# Side-chain substitutions in a minibinder against a DUF4105 domain-containing protein

The target is a DUF4105 domain-containing protein from Bacillota, or possibly one domain of it: MAHIYIALVDTPGFFAALIRRFLKQRYIHVVLGFDAKLQEAYSVGRRNPAVPIFAGFEREDKDKILHTFPTAYYRIYELDCTDAQKRALQQRMQEDYKKRFHIHYAVIGLPFILINSPFYMYNQYTCSSYLARVLQENGIFIARKHFSLVTPKDFYAYQNMRVVFEGELSEIVSEISYKFPENVSGGSMCV

The starting minibinder is: MHEVEKFREDLLNSGKSPKEKLKELRQYVKKLIEEYKNNPNENFRERLQAIYRALTKMIKKADSLSDESIMMSIILILIELIEVFAQQ

Co-folded model of the target and the binder:
């Protein structure tokens, strides 16, 4: 009856490259959205590859991402759920957004994925472990393992979803910003 | 923050094996926990403890890991440590 959206993201940059090498996976970031164009979407993640900067729980800002990572590549899935599940997830993420400075992206969780050992710290997540946990609390199980061991590859392998978009972020933004086709979106950021 | 970044440079540039670097990193974090035990920021202290626990688990499993995997883990843990200090 309702739909939620999972986006797998591949970005350029040093930190992204480090994570891709460490996990040996193409997609290194995962986002939960409440519409196909990701107008309301949330993640736990990091935007700047080289420097400790603003990282943690955020609402996705496609214009900011496009400015920072103009070649960011998205694979967006549609997942069926109940209206109650969608409302509960949406409410949880809106509540977490209000306290976002207390929710941290913890890169330290990544080595524990390597050694297949669950890692538990209060309000410390990878992008995948946060989403896996909140989805599990609402009856949606991406993989049969502890939420702290979930990676973007587990989302990629999850069969109960359908691809609704695949391409560069500029294509999503261009559809939203159609009346301004030569603005700062994507590969046409000019000049 | 400067002291942690200096330690990172010294550790990564040492000629020590990856396993020795991992143990040295844990010993350094132990010193930081003691140094900051009275710091009023509970989240800061908890994150240092979490890093120490993570390093302890990693050291126990180090014999089953390649040198590359250990070094990648050290780099990630150093990033976490630097961010803990930047965010206090």
């Amino acid at each position: 009856m309702a739909h939620i959206y999972i986006a797998l993201v591949d970005t350029p940059g040093f930190f992204a490259a480090l994570i891709r090498r460490f996990l040996k996976q193409r997609y290194i970031h995962v986002v939960l959205g409440f519409d196909a164009k990701l107008q309301e979407a949330y993640s736990v993640g990091r935007r700047n590859p080289a420097v400790p900067i603003f990282a943690g729980f955020e609402r996705e800002d496609k214009d900011k991402i496009l400015h920072t990572f103009p070649t960011a590549y998205y694979r967006i899935y549609e997942l069926d759920c109940t209206d109650a599940q969608k409302r509960a997830l949406q409410q949880r993420m809106q509540e977490d957004y209000k306290k976002r400075f207390h929710i941290h992206y913890a890169v330290i969780g990544l080595p524990f994925i390597l050694i297949n050992s669950p890692f538990y710290m209060y309000n410390q997540y990878t992008c995948s472990s946060y989403l896996a946990r909140v989805l599990q609390e609402n009856g949606i199980f991406i993989a049969r393992k502890h939420f702290s061991l979930v990676t973007p590859k587990d989302f990629y392998a999850y069969q109960n979803m359908r691809v609704v978009f695949e391409g560069e972020l500029s294509e999503i933004v261009s559809e939203i910003s159609y009346k301004f086709p030569e603005n700062v979106s994507g590969g046409s950021m000019c000049v | 923050m400067h002291e942690v970044e200096k330690f990172r440079e010294d550790l990564l540039n040492s000629g020590k094996s990856p396993k020795e670097k991992l143990k040295e990193l844990r010993q350094y974090v132990k010193k930081l926990i003691e140094e900051y035990k009275n710091n009023p920021n509970e989240n800061f202290r908890e994150r240092l403890q979490a890093i120490y626990r993570a390093l302890t688990k990693m050291i126990k499993k180090a014999d089953s890991l390649s040198d590359e995997s250990i070094m990648m883990s050290i780099i990630l843990i150093l990033i976490e440590l630097i961010e803990v200090f930047a965010q206090q």

All structures and changes in binding described here are computed, and none is measured.

## Helix 4 and the neighbouring helix 3

The first candidate carries E80W. In helix 4 of the starting binder, Glu80 rests against target Ala106, Val107 and Ile108 and hydrogen-bonds to the Val107 backbone. The variant's predicted affinity comes out behind that of the starting design, which remains the incumbent, or best design so far. Trp80 still touches Val107 and Ile108 but gives up Ala106 and the hydrogen bond, a loss that its larger surface apparently cannot repay.

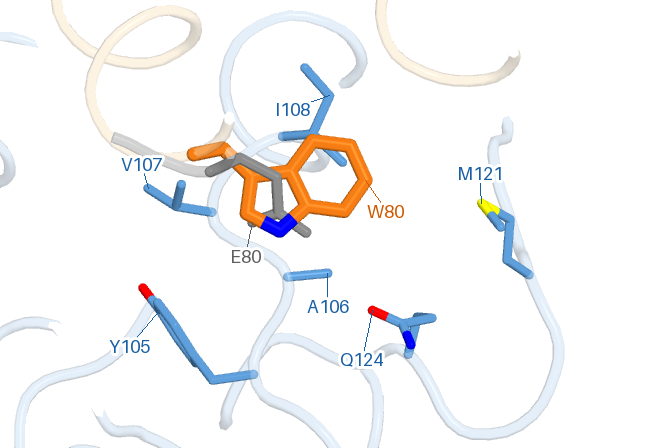
E80W beside target Ala106, Val107 and Ile108, with the old side chain gray, the new one orange and target residues blue. Dashes in these pictures mark polar contacts in a single prediction; only those that persist from model to model count as bonds in the text.

I75F enlarges a helix 4 residue that only grazes target Leu18. The modelled hold on the target is neither appreciably tighter nor looser, and the substitution is set aside. Phe75 lies against target Phe14 and Leu18, so extra nonpolar contact here seems to count for little.

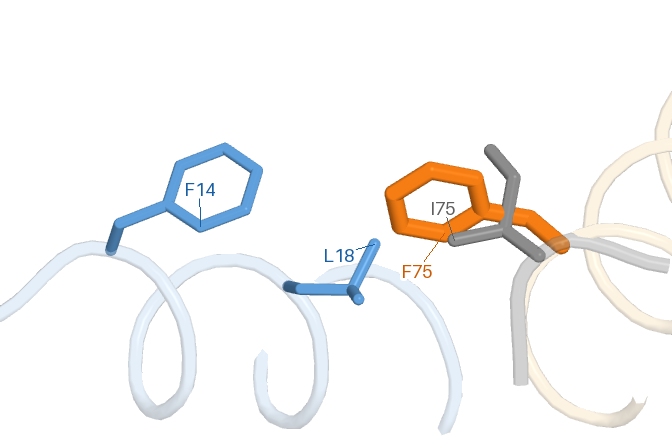
I75F with target Phe14 and Leu18.

In helix 3, R47Q replaces an arginine in marginal contact with target His104 and Gln124. With glutamine swapped in, the binder is expected to bind much like the incumbent, which stays. Gln47 hydrogen-bonds to the backbone of target Tyr105 and touches Val107. The pose also shifts, and the salt bridge from binder Glu68 to target Arg21 is among the contacts lost, so gains and losses may cancel.

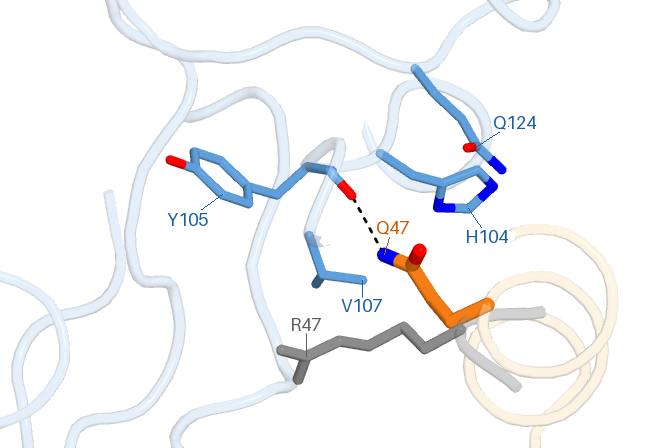
R47Q near target His104, Tyr105, Val107 and Gln124, with the old binder superimposed on the new pose.

R47Q+L76F repeats that substitution and also replaces binder Leu76, which sits among target Leu18, Phe22, Leu110 and Pro111. This candidate is predicted to engage the target about as strongly as the incumbent, and it is not kept. Gln47 now touches target Met121, while Phe76 meets the same partners as the leucine, suggesting that the ring finds little new surface in this setting.

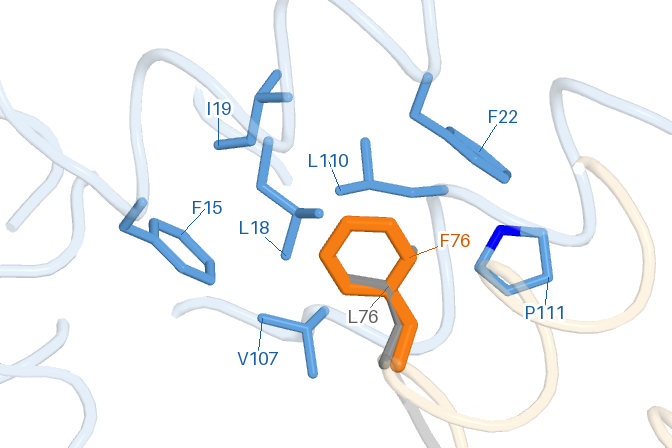
L76F among target Leu18, Phe22, Leu110 and Pro111.

A54L+E80D alters binder Ala54, which faces target Ile108 and Phe112 from helix 3, and Glu80, with its hydrogen bond to target Val107. Set against the incumbent, the pair comes out behind in computed affinity and is dropped. No reliable pose emerges. Leucine may be too bulky or aspartate too short, but their effects cannot be separated.

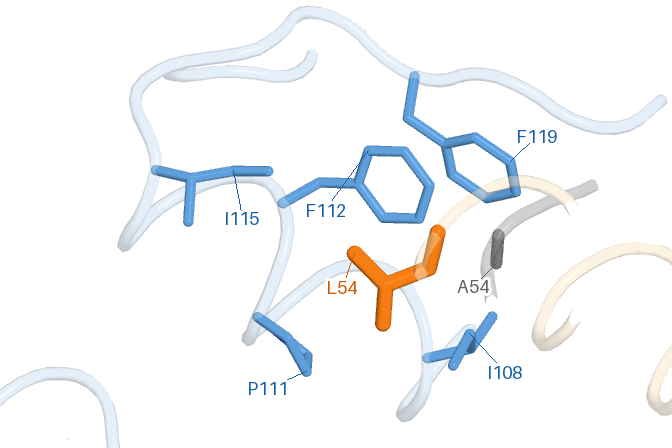
A54L with target Ile108, Pro111 and Phe112.

E80Y places a phenol where the binder's glutamate meets target Ala106, Val107 and Ile108. The predicted hold is tighter, and this candidate becomes the incumbent. Tyr80 retains all three neighbours and trades the backbone hydrogen bond for one to target Gln124, although binder Ala50 loses touch with target Met121. Unlike tryptophan, tyrosine combines ring packing with a polar link here, which probably explains its advantage.

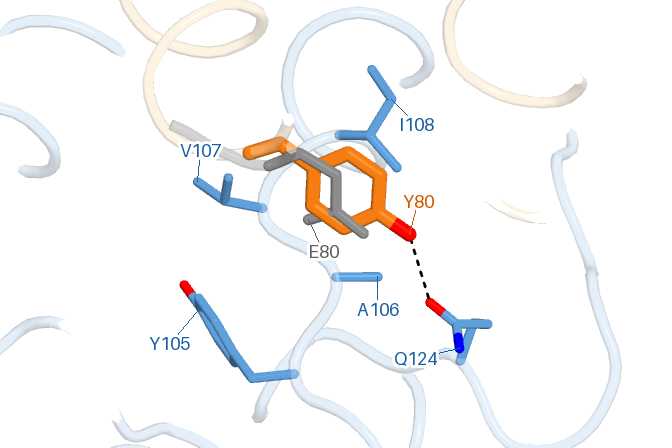
E80Y with target Ala106, Val107, Ile108 and Gln124.

## Around target Pro111 and the flanking loops

S73I replaces a small helix 4 residue that lies against target Pro111. With isoleucine there, the binder is computed to bind about as well as the incumbent, so serine stays. Ile73 reaches target Leu114 as well as Pro111, but binder Ile77 parts from Pro111 and binder Tyr80 from target Ala106. Packing appears to be redistributed without net gain.

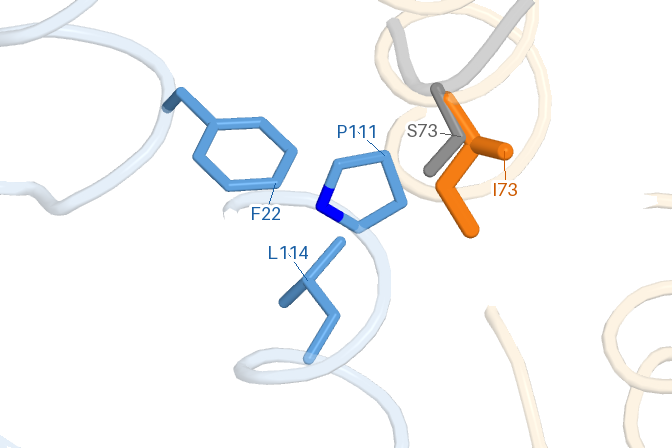
S73I with target Phe22, Pro111 and Leu114.

R53E reverses the charge of a helix 3 residue that merely brushes target Phe112 and Phe119. In the model, the variant engages the target about as strongly as the incumbent and does not displace it. Glu53 has no persistent target contact, and the charge at this position seems to matter little.

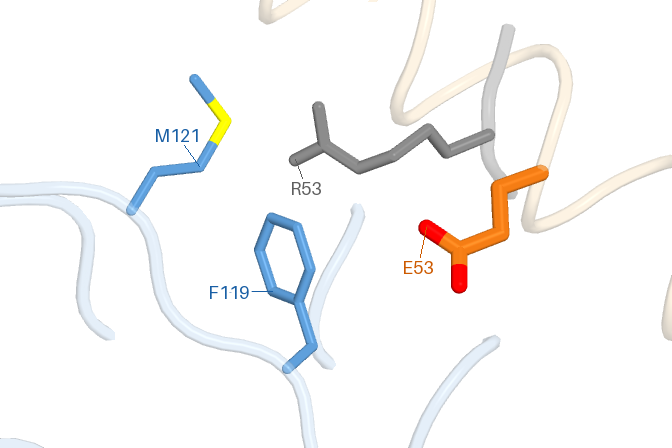
R53E near target Phe119 and Met121.

K57Y+E83F exchanges two charged binder residues for aromatic ones. In the incumbent, Lys57 rests on target Ile115 and hydrogen-bonds to Ser117, while Glu83 skims target Pro52, Ile53 and Val107. Predicted affinity comes out far behind the incumbent's, and the pair is discarded. The pose is too uncertain to interpret. Removing either polar side chain could be costly, but this candidate cannot show which.

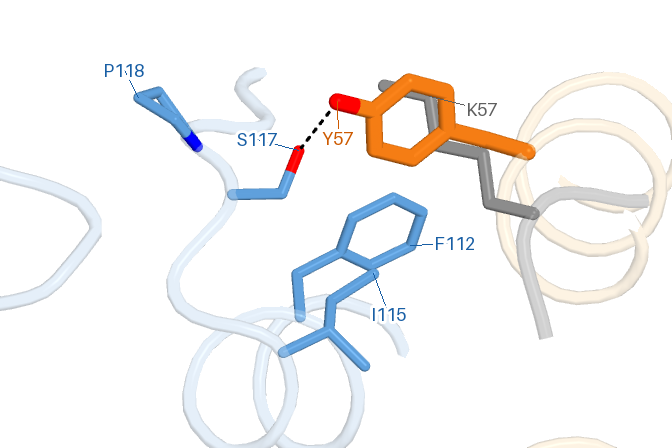
K57Y with target Phe112, Ile115, Ser117 and Pro118.

I77V trims a carbon from a helix 4 residue touching target Ile108 and Pro111. The computed hold is looser, so isoleucine is retained. Val77 keeps Ile108 but no longer reaches Pro111, suggesting that the shorter side chain underfills the space.

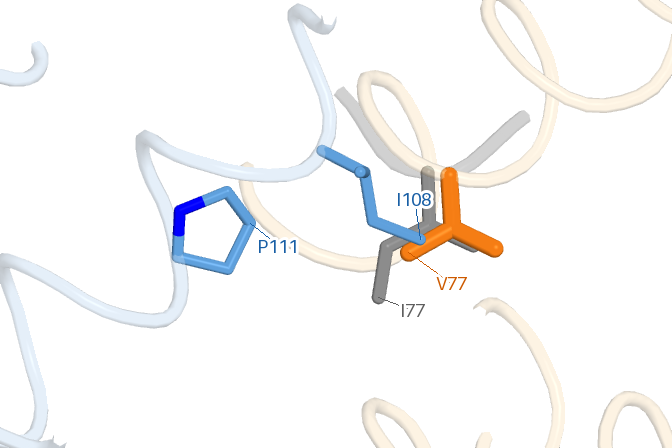
I77V with target Ile108 and Pro111.

S73L returns to the binder serine beside target Pro111. Swapping in leucine gives a far weaker predicted binder, and the incumbent stands. Leu73 contacts target Phe22, Pro111 and Leu114, while binder Tyr80 loses target Ala106. The tolerated isoleucine incurs that same loss, so it cannot alone explain the penalty. Leucine, which branches farther from the backbone, may crowd the surface near Phe22.

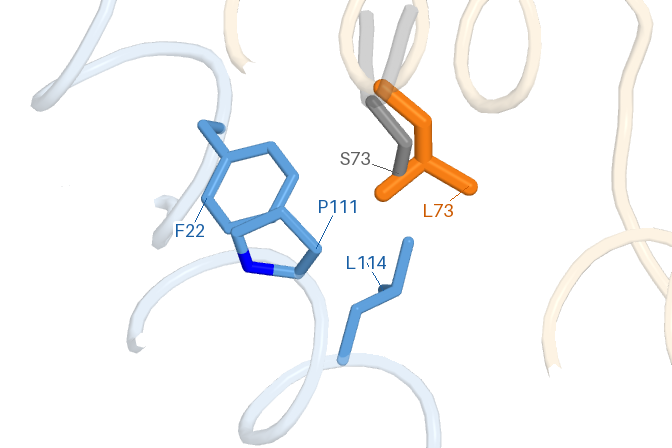
S73L with target Phe22, Pro111 and Leu114.

E83I changes only the binder glutamate that lightly touches target Pro52, Ile53 and Val107. The variant is expected to engage the target far less strongly than the incumbent and is rejected. Ile83 finds no stable partner, and binder Tyr80 again loses target Ala106. These small changes hardly account for so large a drop. Glu83 forms a salt bridge with target Arg46 in the starting model, however, so its charge may matter.

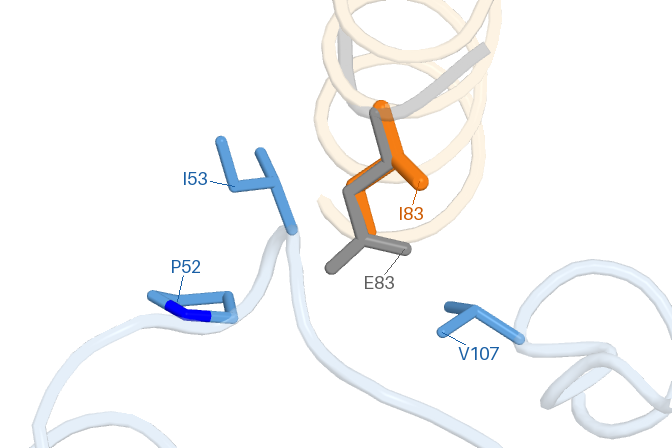
E83I near target Pro52, Ile53 and Val107.

## The nonpolar helical surface and the Gln124 loop

M72I+L76F alters consecutive turns of helix 4. In the incumbent, Met72 touches target Leu18, Arg21 and Phe22, and Leu76 touches target Leu18, Phe22, Val107, Leu110 and Pro111. The pair's predicted affinity comes out far ahead, and both substitutions join E80Y in the incumbent. Ile72 keeps Leu18 and Phe22, while Phe76 adds target Phe15 and Ile19 to the leucine's partners.

The ring plausibly fills the nonpolar space between the target's helices more completely. Yet L76F brings no gain alongside R47Q in the Glu80 background, and M72I is not tested alone, so the credit belongs to the pair.

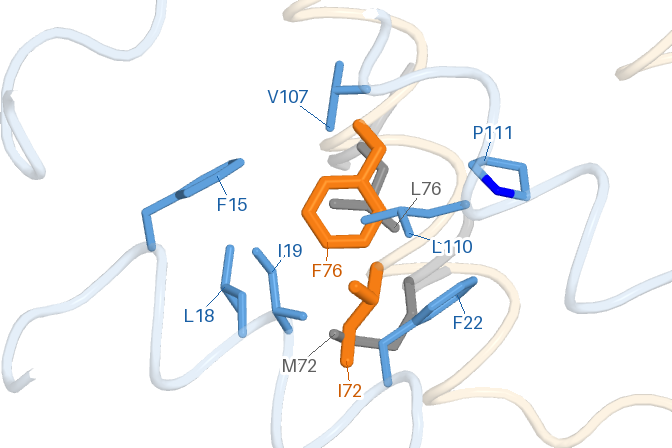
M72I+L76F among target Phe15, Leu18, Ile19, Phe22, Val107, Leu110 and Pro111.

Y80M removes the binder tyrosine that now contacts target Ala106 and Ile108 and hydrogen-bonds to Gln124. The modelled hold is much looser, and tyrosine stays. Met80 retains only Ile108, supporting the inference that this position needs both packing and a hydrogen bond.

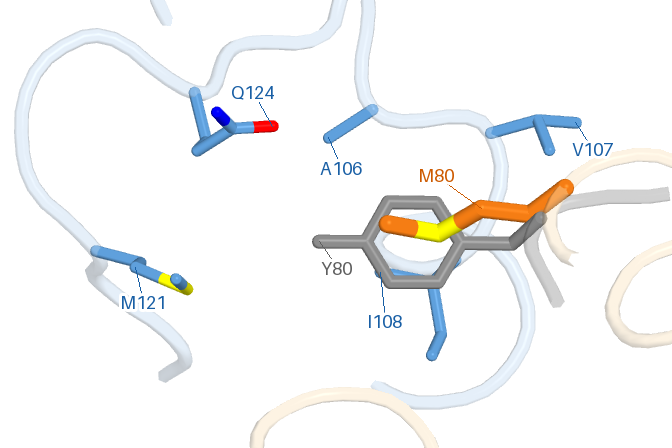
Y80M with target Ala106, Ile108 and Gln124.

A54V adds two methyl groups to the helix 3 alanine facing target Ile108 and Phe112. With valine in place, the design is predicted to be a stronger binder and becomes the incumbent. Val54 keeps both partners and gains target Pro111, probably by filling a small gap. The earlier leucine, coupled with E80D, leaves open how much more bulk would fit.

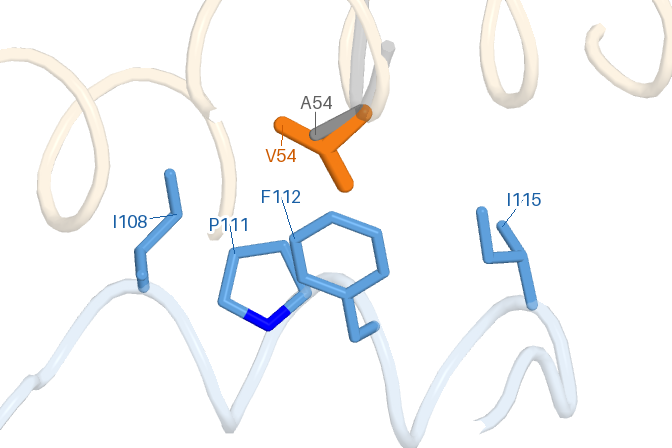
A54V with target Ile108, Pro111 and Phe112.

N43Q lengthens a helix 3 amide at the edge of contact with target Met121 and Gln124. The variant is computed to engage the target about as strongly as the incumbent and is not adopted. Gln43 also approaches target Tyr122, but all its contacts remain glancing, presumably too slight to matter.

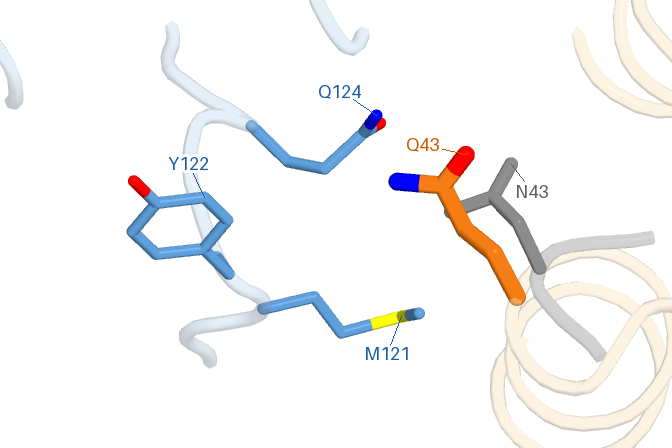
N43Q near target Met121, Tyr122 and Gln124.

I77W puts an indole where binder Ile77 now rests on target Pro111. Its predicted affinity comes out far behind that of the incumbent, which is retained. Trp77 touches target Ile108 and Pro111 and hydrogen-bonds to the Ile108 backbone, but the contacts of helix 3 rearrange: among other changes, binder Ile51 loses Ile108 and binder Val54 loses Pro111. The large ring seems to disturb its neighbours more than the new bond can offset.

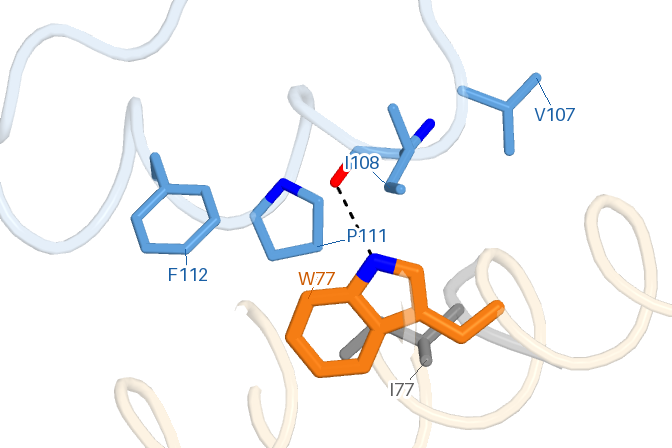
I77W with target Val107, Ile108, Pro111 and Phe112.

## The interface as a whole

The best design carries A54V+M72I+L76F+E80Y and is predicted to bind far more strongly than the starting design, with a confidently modelled interface.

Its sequence is: MHEVEKFREDLLNSGKSPKEKLKELRQYVKKLIEEYKNNPNENFRERLQAIYRVLTKMIKKADSLSDESIMISIIFILIYLIEVFAQQ

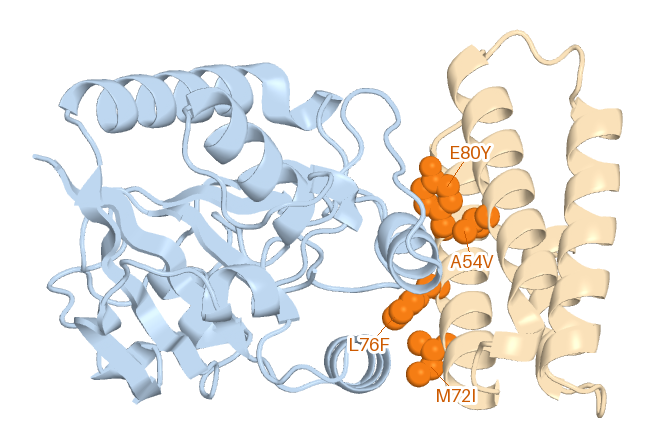
The whole final complex, with the target pale blue, the binder pale orange and the side chains that differ from the start as orange spheres.

The predictions favor a binder that covers the target's nonpolar helices with closely fitted side chains. On binder helix 4, this means Ile72 together with an aromatic Phe76, which spans target Phe15, Leu18, Ile19 and Phe22 on one side and Val107, Leu110 and Pro111 on the other. On helix 3, a compact Val54 suits target Ile108, Pro111 and Phe112. Binder position 77 does best with isoleucine, and position 73 accepts serine or isoleucine.

Polar links border this patch. Binder position 80 favors tyrosine, which both packs and hydrogen-bonds to target Gln124. Binder Glu83, salt-bridged to target Arg46 in the final model, is worth retaining. Binder Lys57 and Glu68 pair with target Ser117 and Arg21, respectively, although neither is tested alone.

The predictions disfavor leucine at binder position 73, valine or tryptophan at 77, tryptophan or methionine at 80, and isoleucine at 83, and they are largely indifferent to the substitutions tried at 43, 47, 53 and 75. They favor added bulk only where it appears to fit the available space and leave the surrounding packing largely intact.